Scientist: The target is a bacterial DUF4242 domain-containing protein: MANKKTYKKSQLNTYLIERNIPEAGKLSKDQLQGISEKSCNVLKTMGSGIEWIHSYVAENKVYCIYKAENEELILRHAKEGGFPADKITIVSNVIDPGTAKEK

The starting nanobody, numbered sequentially along its chain, is: EVQLVESGGGVVQPGGSLRLSCAASGFTFGNSNMYWYRQAAGIERELIASIIPGAITMYVDSVKGRFTISRDNSENTMYLQMNSLRAEDTGLYYCATHAYHSSGSTIVWGQGTLVTVSS

Computed backbone of the complex, before any changes:
């Protein structure tokens, strides 16, 4: 029996981060691009244990979805980037219209 | 411990200018978002300007073009240059930043400096 290589995926939790940023909804495209570059530059120093998925920018708050090994990495990213991390919530499940079609 | 000390407030006539300072200590100043807020009587504190590393700045509409936020990383000091002051600019001015804890971050405030614009 040939040796079968076992692929071990990182065990990443999904986190929702709420960031209170007054007037976030008025940030220009260029300002958002600059903030995004800062986030990505911080992530380059942090390795594969953390991944930015996407963020929703609302009037006075930004909701970020990250995958990370633990909450400490979320905090480290926030501190290194200077981003608020007012509430960090672990996400148990993600549902969408496709969920209605699962058996 | 994060400390923020505002200074430079005072009484000024409409159309006048003031420069506020925020002396900061207890954190890595150059890699921090910093903010100016103000509070008029009977109103919650409101953001008026922010500065992000890399000289990214943001202003609310009511101060845009009149106020300039800046920082001097060698002095650990943030500034707010306020020009063309109006009566509605009267209030207590706070600088703010983020303090990080095991459960997230919270905003940290200075004690504030009073700006009074009166004829």
């Amino acid at each position: 029996m040939a040796n079968k290589k076992t692929y071990k995926k990182s065990q990443l939790n999904t986190y929702l981060i709420e960031r209170n940023i007054p007037e976030a909804g008025k940030l220009s495209k260029d300002q958002l691009q600059g903030i995004s570059e800062k986030s990505c530059n911080v992530l380059k120093t942090m390795g594969s244990g953390i991944e930015w998925i996407h963020s929703y920018v609302a009037e006075n708050k930004v909701y970020c979805i990250y995958k990370a090994e633990n909450e400490e990495l979320i905090l480290r990213h926030a501190k290194e980037g200077g981003f608020p991390a007012d509430k960090i919530t672990i996400v148990s499940n993600v549902i969408d219209p496709g969920t209605a079609k699962e058996k | 411990e994060v400390q923020l000390v505002e200074s430079g407030g005072g009484v000024v006539q409409p159309g006048g200018s003031l420069r506020l300072s925020c002396a900061a200590s207890g954190f890595t100043f150059g890699n921090s978002n910093m903010y100016w807020y103000r509070q008029a009587a009977g109103i919650e504190r409101e953001l008026i300007a922010s500065i992000i590393p890399g000289a990214i700045t943001m202003y609310v509409d009511s101060v845009k073009g009149r106020f300039t936020i800046s920082r001097d990383n060698s002095e650990n000091t943030m500034y707010l240059q306020m020009n063309s002051l109006r009566a509605e600019d009267t209030g207590l001015y706070y600088c703010a930043t983020h303090a990080y804890h095991s459960s997230g971050s919270t905003i940290v405030w200075g004690q504030g400096t009073l700006v009074t614009v009166s004829s």

Colleague: Every structure and binding outcome here is computed, and none is measured.

Scientist: What happens with arginine in place of the binder's Asn31 in CDR1 and tryptophan in place of His98 in CDR3?

Colleague: Predicted affinity falls sharply. Asn31 hydrogen-bonds to target Lys38 and the Glu80 backbone, while His98 rests on target Pro84. Bulkier residues may not fit, but the variant has no reliable pose to check.

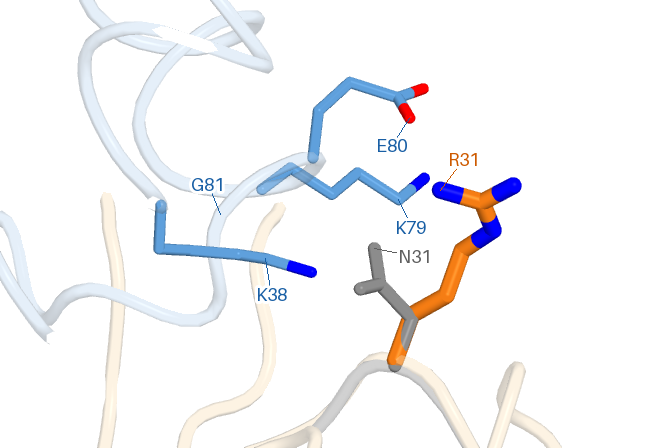
Arginine (orange) in place of Asn31 (gray), overlaid on the earlier pose, with target Lys38 and Glu80 (blue). These views use one predicted model apiece and draw its polar contacts as dashes; the text follows the consensus of the predictions, so the two can differ.

Scientist: And alanine in place of Pro53 in CDR2, with arginine in place of Ser103 in CDR3?

Colleague: Predicted affinity is much higher, making this the current lead. Proline only grazes target Lys38, whereas alanine settles against both Ile35 and Lys38, perhaps because the loop is freer. Arg103 is near the target's acidic Glu71 but, like serine, makes little contact. Neither swap can take sole credit.

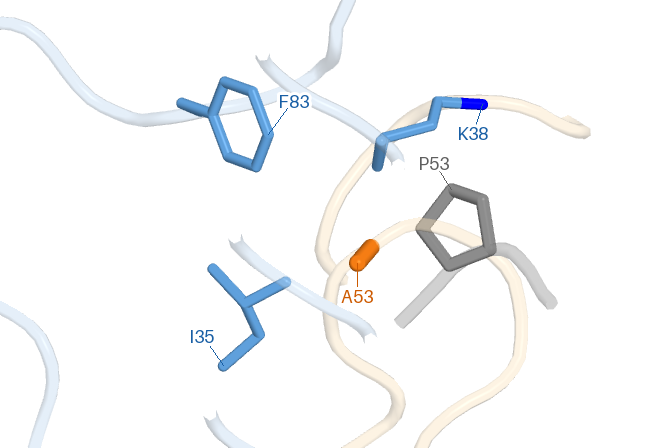
Alanine in place of Pro53, with the old binder overlaid on the new pose, beside target Ile35, Lys38 and Phe83.

Scientist: What about tryptophan in place of both His98 and Ser105, and tyrosine in place of Gly104?

Colleague: That variant is far less likely to bind, by the model, and cannot be placed with confidence. In the current lead, Ser105 hydrogen-bonds to the backbone of target Ala85. Three large rings may crowd that close approach.

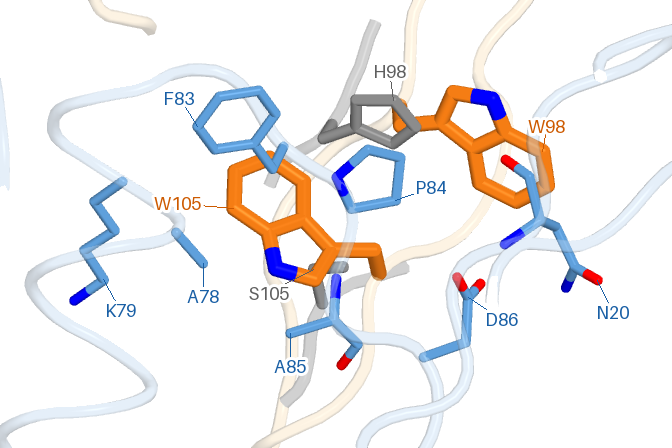
Tryptophan in place of Ser105 and His98, with target Pro84, Ala85 and Asp86.

Scientist: Tryptophan in place of Tyr100 and leucine in place of His101, both in CDR3?

Colleague: Predicted affinity is much lower. Tryptophan adds contact with target Leu75 but lacks tyrosine's hydrogen bond to the Ala78 backbone, and binder Asn31 loses its bond to target Lys38. Position 101 stays peripheral. The lost bonds may contribute, though they hardly explain so large a fall.

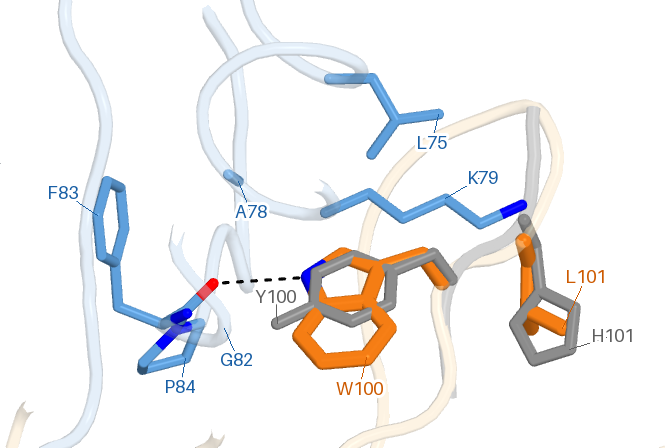
Tryptophan in place of Tyr100 and leucine in place of His101, with target Leu75, Ala78 and Phe83.

Scientist: Suppose tryptophan in place of Tyr100 comes with arginine in place of Gly104 and threonine in place of Ser105?

Colleague: Predicted affinity rises, and this becomes the current lead. Where glycine offers almost nothing, Arg104 forms a salt bridge with target Glu71 and lies along Asp86 to Ile88. Thr105 keeps the bonds to target Ala85 and adds one to the Asp86 backbone. Trp100 covers target Leu75, Ala78, Lys79 and Ala85. Since tryptophan appears in both a loss and a gain, its neighbours probably matter.

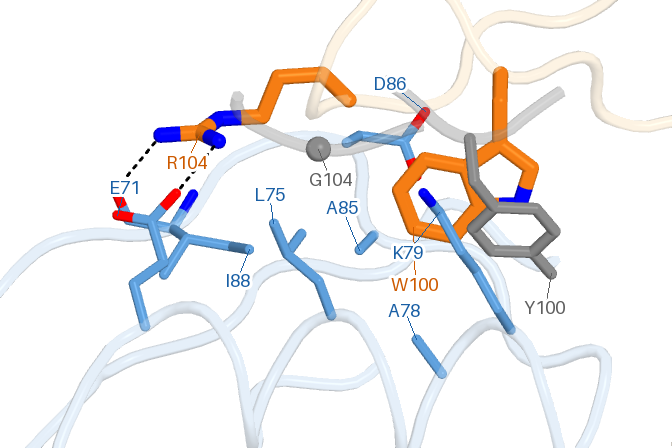
Tryptophan in place of Tyr100 and arginine in place of Gly104, with target Glu71, Leu75 and Ile88.

Scientist: How about valine in place of both Ala55 and Ile56, arginine in place of Met58, and serine in place of His98?

Colleague: This variant is more likely to bind, by the model, so all four swaps carry forward. In CDR2, Arg58 keeps methionine's contacts and adds a salt bridge to target Glu23, despite the target's positive Lys26 nearby. Val55 newly reaches target Lys38, while Val56 and Ser98 retain their predecessors' partners. The added charge pair and packing plausibly help.

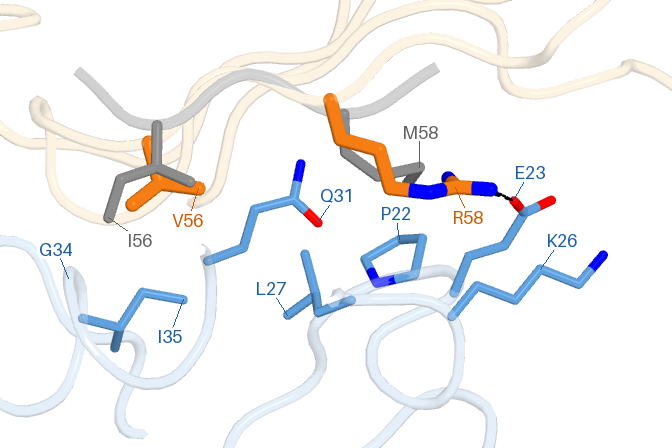
Arginine in place of Met58 and valine in place of Ile56, with target Glu23, Lys26 and Ile35.

Scientist: Valine in place of Asn31 and Ile52, tyrosine in place of Val55, and leucine in place of Arg58?

Colleague: Predicted affinity falls steeply, and no trustworthy complex emerges. The swaps remove side chains that bond to target Glu80 and Glu23 and alter those touching Ile35 and Lys38. Any could be responsible.

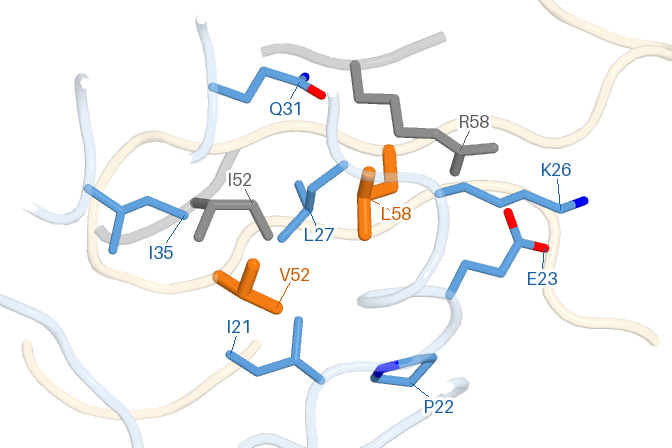
Leucine in place of Arg58 and valine in place of Ile52, with target Glu23, Leu27 and Ile35.

Scientist: What of leucine in place of Phe29 and isoleucine in place of Thr57?

Colleague: Predicted affinity hardly moves, so the current lead stays. Neither residue at 29 makes steady contact, and 57 bonds to target Gln31 through its backbone, which isoleucine also supplies.

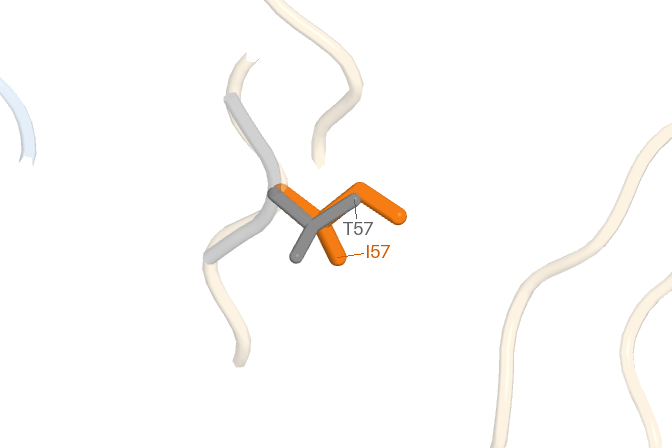
Isoleucine in place of the binder's Thr57.

Scientist: Tryptophan in place of Asn33, glycine in place of Val56, and isoleucine in place of Arg104?

Colleague: By the model, binding is much less likely. Trp33 trades target Pro84 for Ile21, Ile35 and Phe83. However, glycine gives up valine's hold on the target helix around Gly34, and isoleucine cannot pair with target Glu71. Those losses may outweigh the new hydrophobic contact.

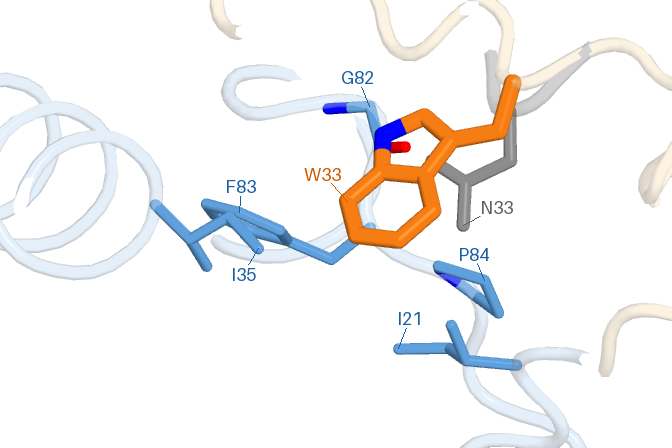
Tryptophan in place of Asn33, with target Ile21, Ile35 and Phe83.

Scientist: Take asparagine in place of Ser32, proline in place of Asn33, valine in place of Met34, and glycine in place of Ser102.

Colleague: Predicted affinity is about the same, and the swaps are not kept. Proline sits against target Pro84 as asparagine does, and the other positions scarcely meet the target.

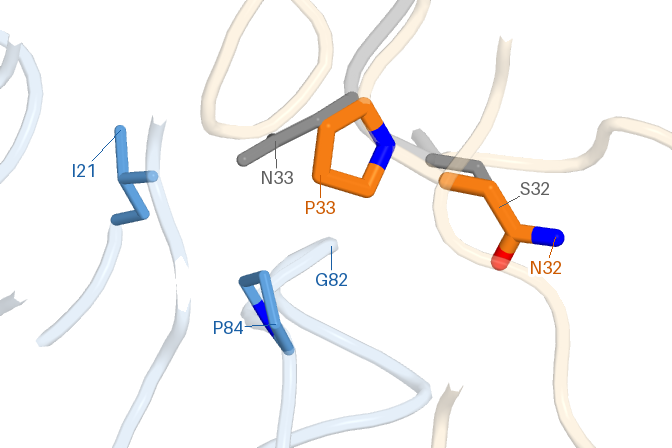
Proline in place of Asn33 and asparagine in place of Ser32, with target Ile21, Gly82 and Pro84.

Scientist: Arginine in place of Tyr35, valine in place of Ile52, and lysine in place of both Arg103 and Arg104?

Colleague: Predicted affinity is far lower, with no dependable pose. In the current lead, binder Tyr35 and Ile52 touch target Pro22 and Ile35 respectively. Both arginines pair with target Glu71, and Arg103 also with Glu72. Lysine keeps the charge but lacks arginine's broad hydrogen-bonding group, though disturbed packing could equally be the cause.

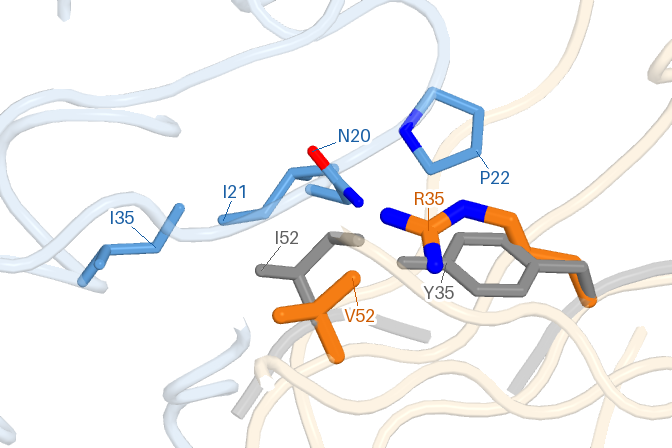
Valine in place of Ile52 and arginine in place of Tyr35, overlaid on the earlier pose, with target Pro22 and Ile35.

Scientist: And leucine in place of Arg58, glutamine in place of Trp100, lysine in place of Arg103, and tyrosine in place of Thr105?

Colleague: There is a large fall in predicted affinity. The salt bridges to target Glu23, Glu71 and Glu72 disappear, including that of the unchanged Arg104. Glutamine merely brushes the helix that tryptophan covers, and tyrosine loses threonine's hydrogen bonds to target Ala85 and Asp86.

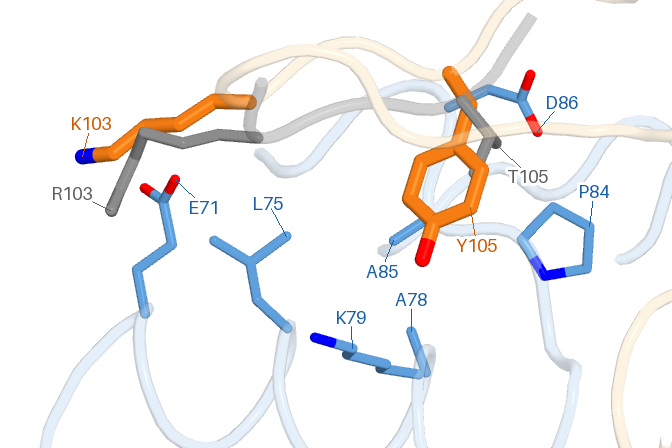
Tyrosine in place of Thr105 and lysine in place of Arg103, with target Glu71, Ala85 and Asp86.

Scientist: Threonine in place of Trp100, with valine in place of Arg104?

Colleague: The model makes this one far less likely to bind. Neither short side chain keeps steady contact, suggesting these positions need reach to meet target Ala78, Glu71 and Ile88.

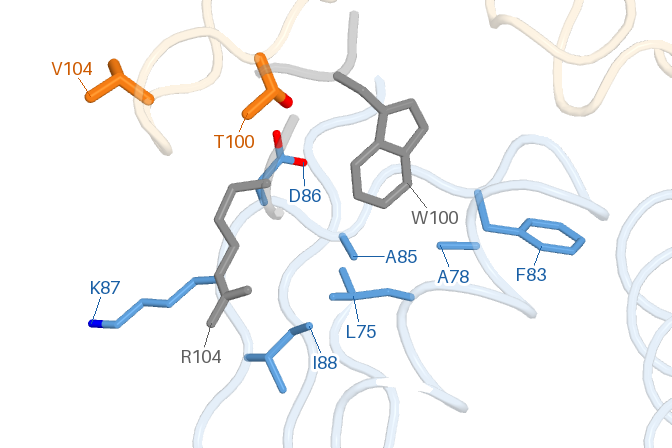
Threonine in place of Trp100 and valine in place of Arg104, with target Leu75, Ala78 and Ile88.

Scientist: Isoleucine in place of Val55, leucine in place of His101, and glutamate in place of Thr106?

Colleague: Predicted affinity holds level, leaving the current lead in place. Isoleucine meets target Lys38 as valine does, while 101 and 106 have little or no contact either way.

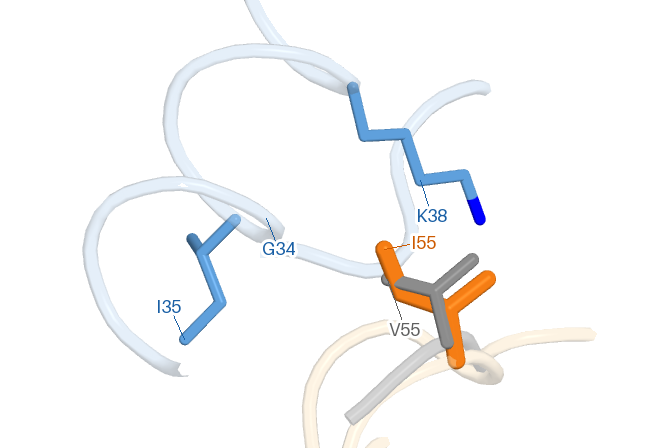
Isoleucine in place of Val55, with target Gly34, Ile35 and Lys38.

Scientist: What about tryptophan in place of Asn31 and leucine in place of Trp100?

Colleague: Predicted affinity falls a long way, and the pose is uncertain. Losing asparagine's bond to the target's Glu80 backbone, or the broad ring against its Leu75 to Lys79 stretch, could explain it.

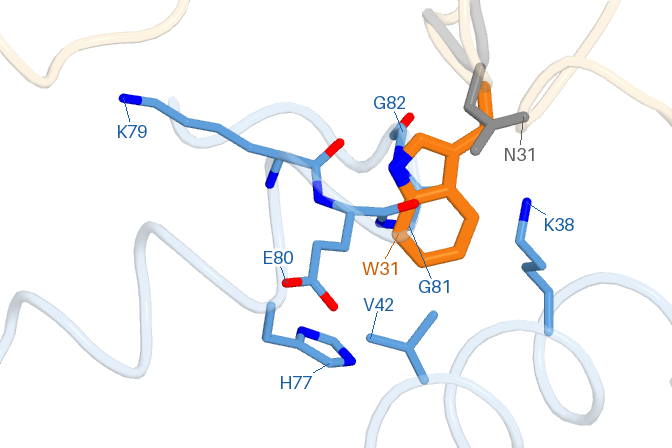
Tryptophan in place of Asn31, overlaid on the earlier pose, with target Lys38 and Glu80.

Scientist: Isoleucine in place of Thr57, with glycine in place of Ser102?

Colleague: It is about as likely to bind, by the model, and is not adopted. The backbone bond to target Gln31 survives, and 102 still only skims target Lys79.

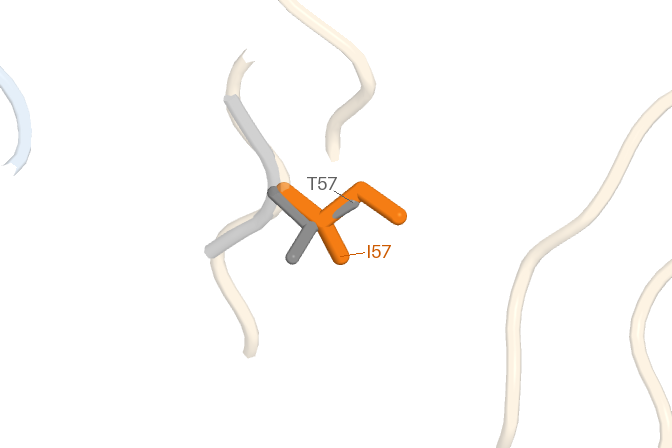
The binder with isoleucine in place of Thr57.

Scientist: Proline in place of Ser32, isoleucine in place of Thr57, and threonine in place of Ile107?

Colleague: Predicted affinity is essentially unchanged, so the current lead stands. Proline makes fuller contact with target Gly82, perhaps offsetting the lost bond from 57 to target Gln31 and the lost contact from 107 to target Pro22.

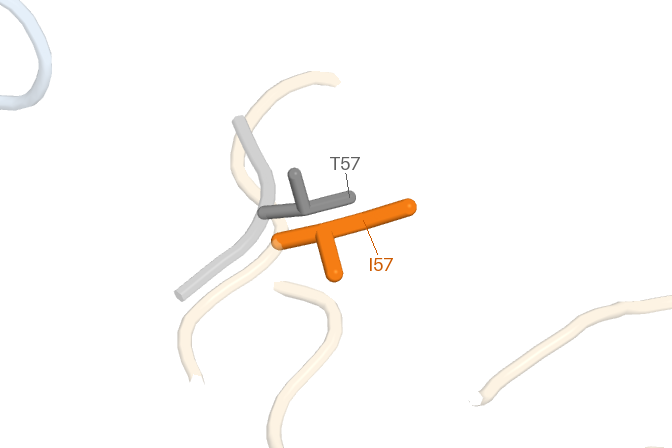
A close-up of isoleucine in place of Thr57.

Scientist: Which design comes out best?

Colleague: The one carrying Ala53, Val55, Val56, Arg58, Ser98, Trp100, Arg103, Arg104 and Thr105. Its interface is confidently modelled, and its predicted affinity is far higher than the starting design's: EVQLVESGGGVVQPGGSLRLSCAASGFTFGNSNMYWYRQAAGIERELIASIIAGVVTRYVDSVKGRFTISRDNSENTMYLQMNSLRAEDTGLYYCATSAWHSRRTTIVWGQGTLVTVSS

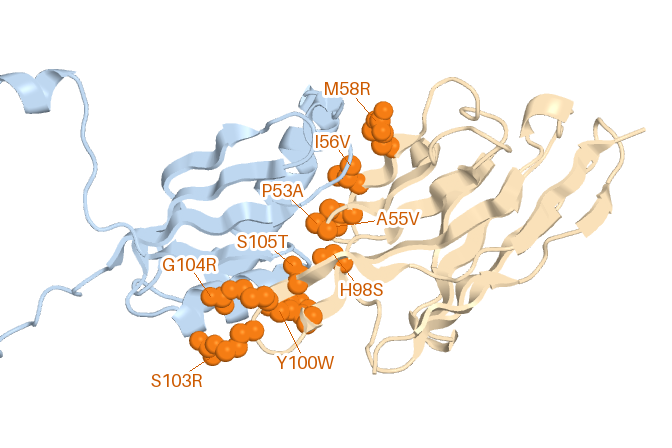
The final complex, with the target pale blue, the binder pale orange and the changed side chains as orange spheres.

Scientist: So what does this target want from a binder?

Colleague: The swaps come in groups, so individual roles are inferred. The predictions favor arginines at binder positions 58, 103 and 104, facing target Glu23, Glu71 and Glu72, and a large aromatic at 100 against the helix bearing Ala78. They favor a small hydroxyl residue at 105, bonding to the target backbone around Ala85, and asparagine at 31. In CDR2, aliphatic side chains at 52, 53, 55 and 56 suit the surface around target Ile35 and Lys38.

Binder positions 32, 57 and 102 appear tolerant. The predictions disfavor variants that put bulk at 31, 98 or 105, shrink the residue at 100, or give up those arginines.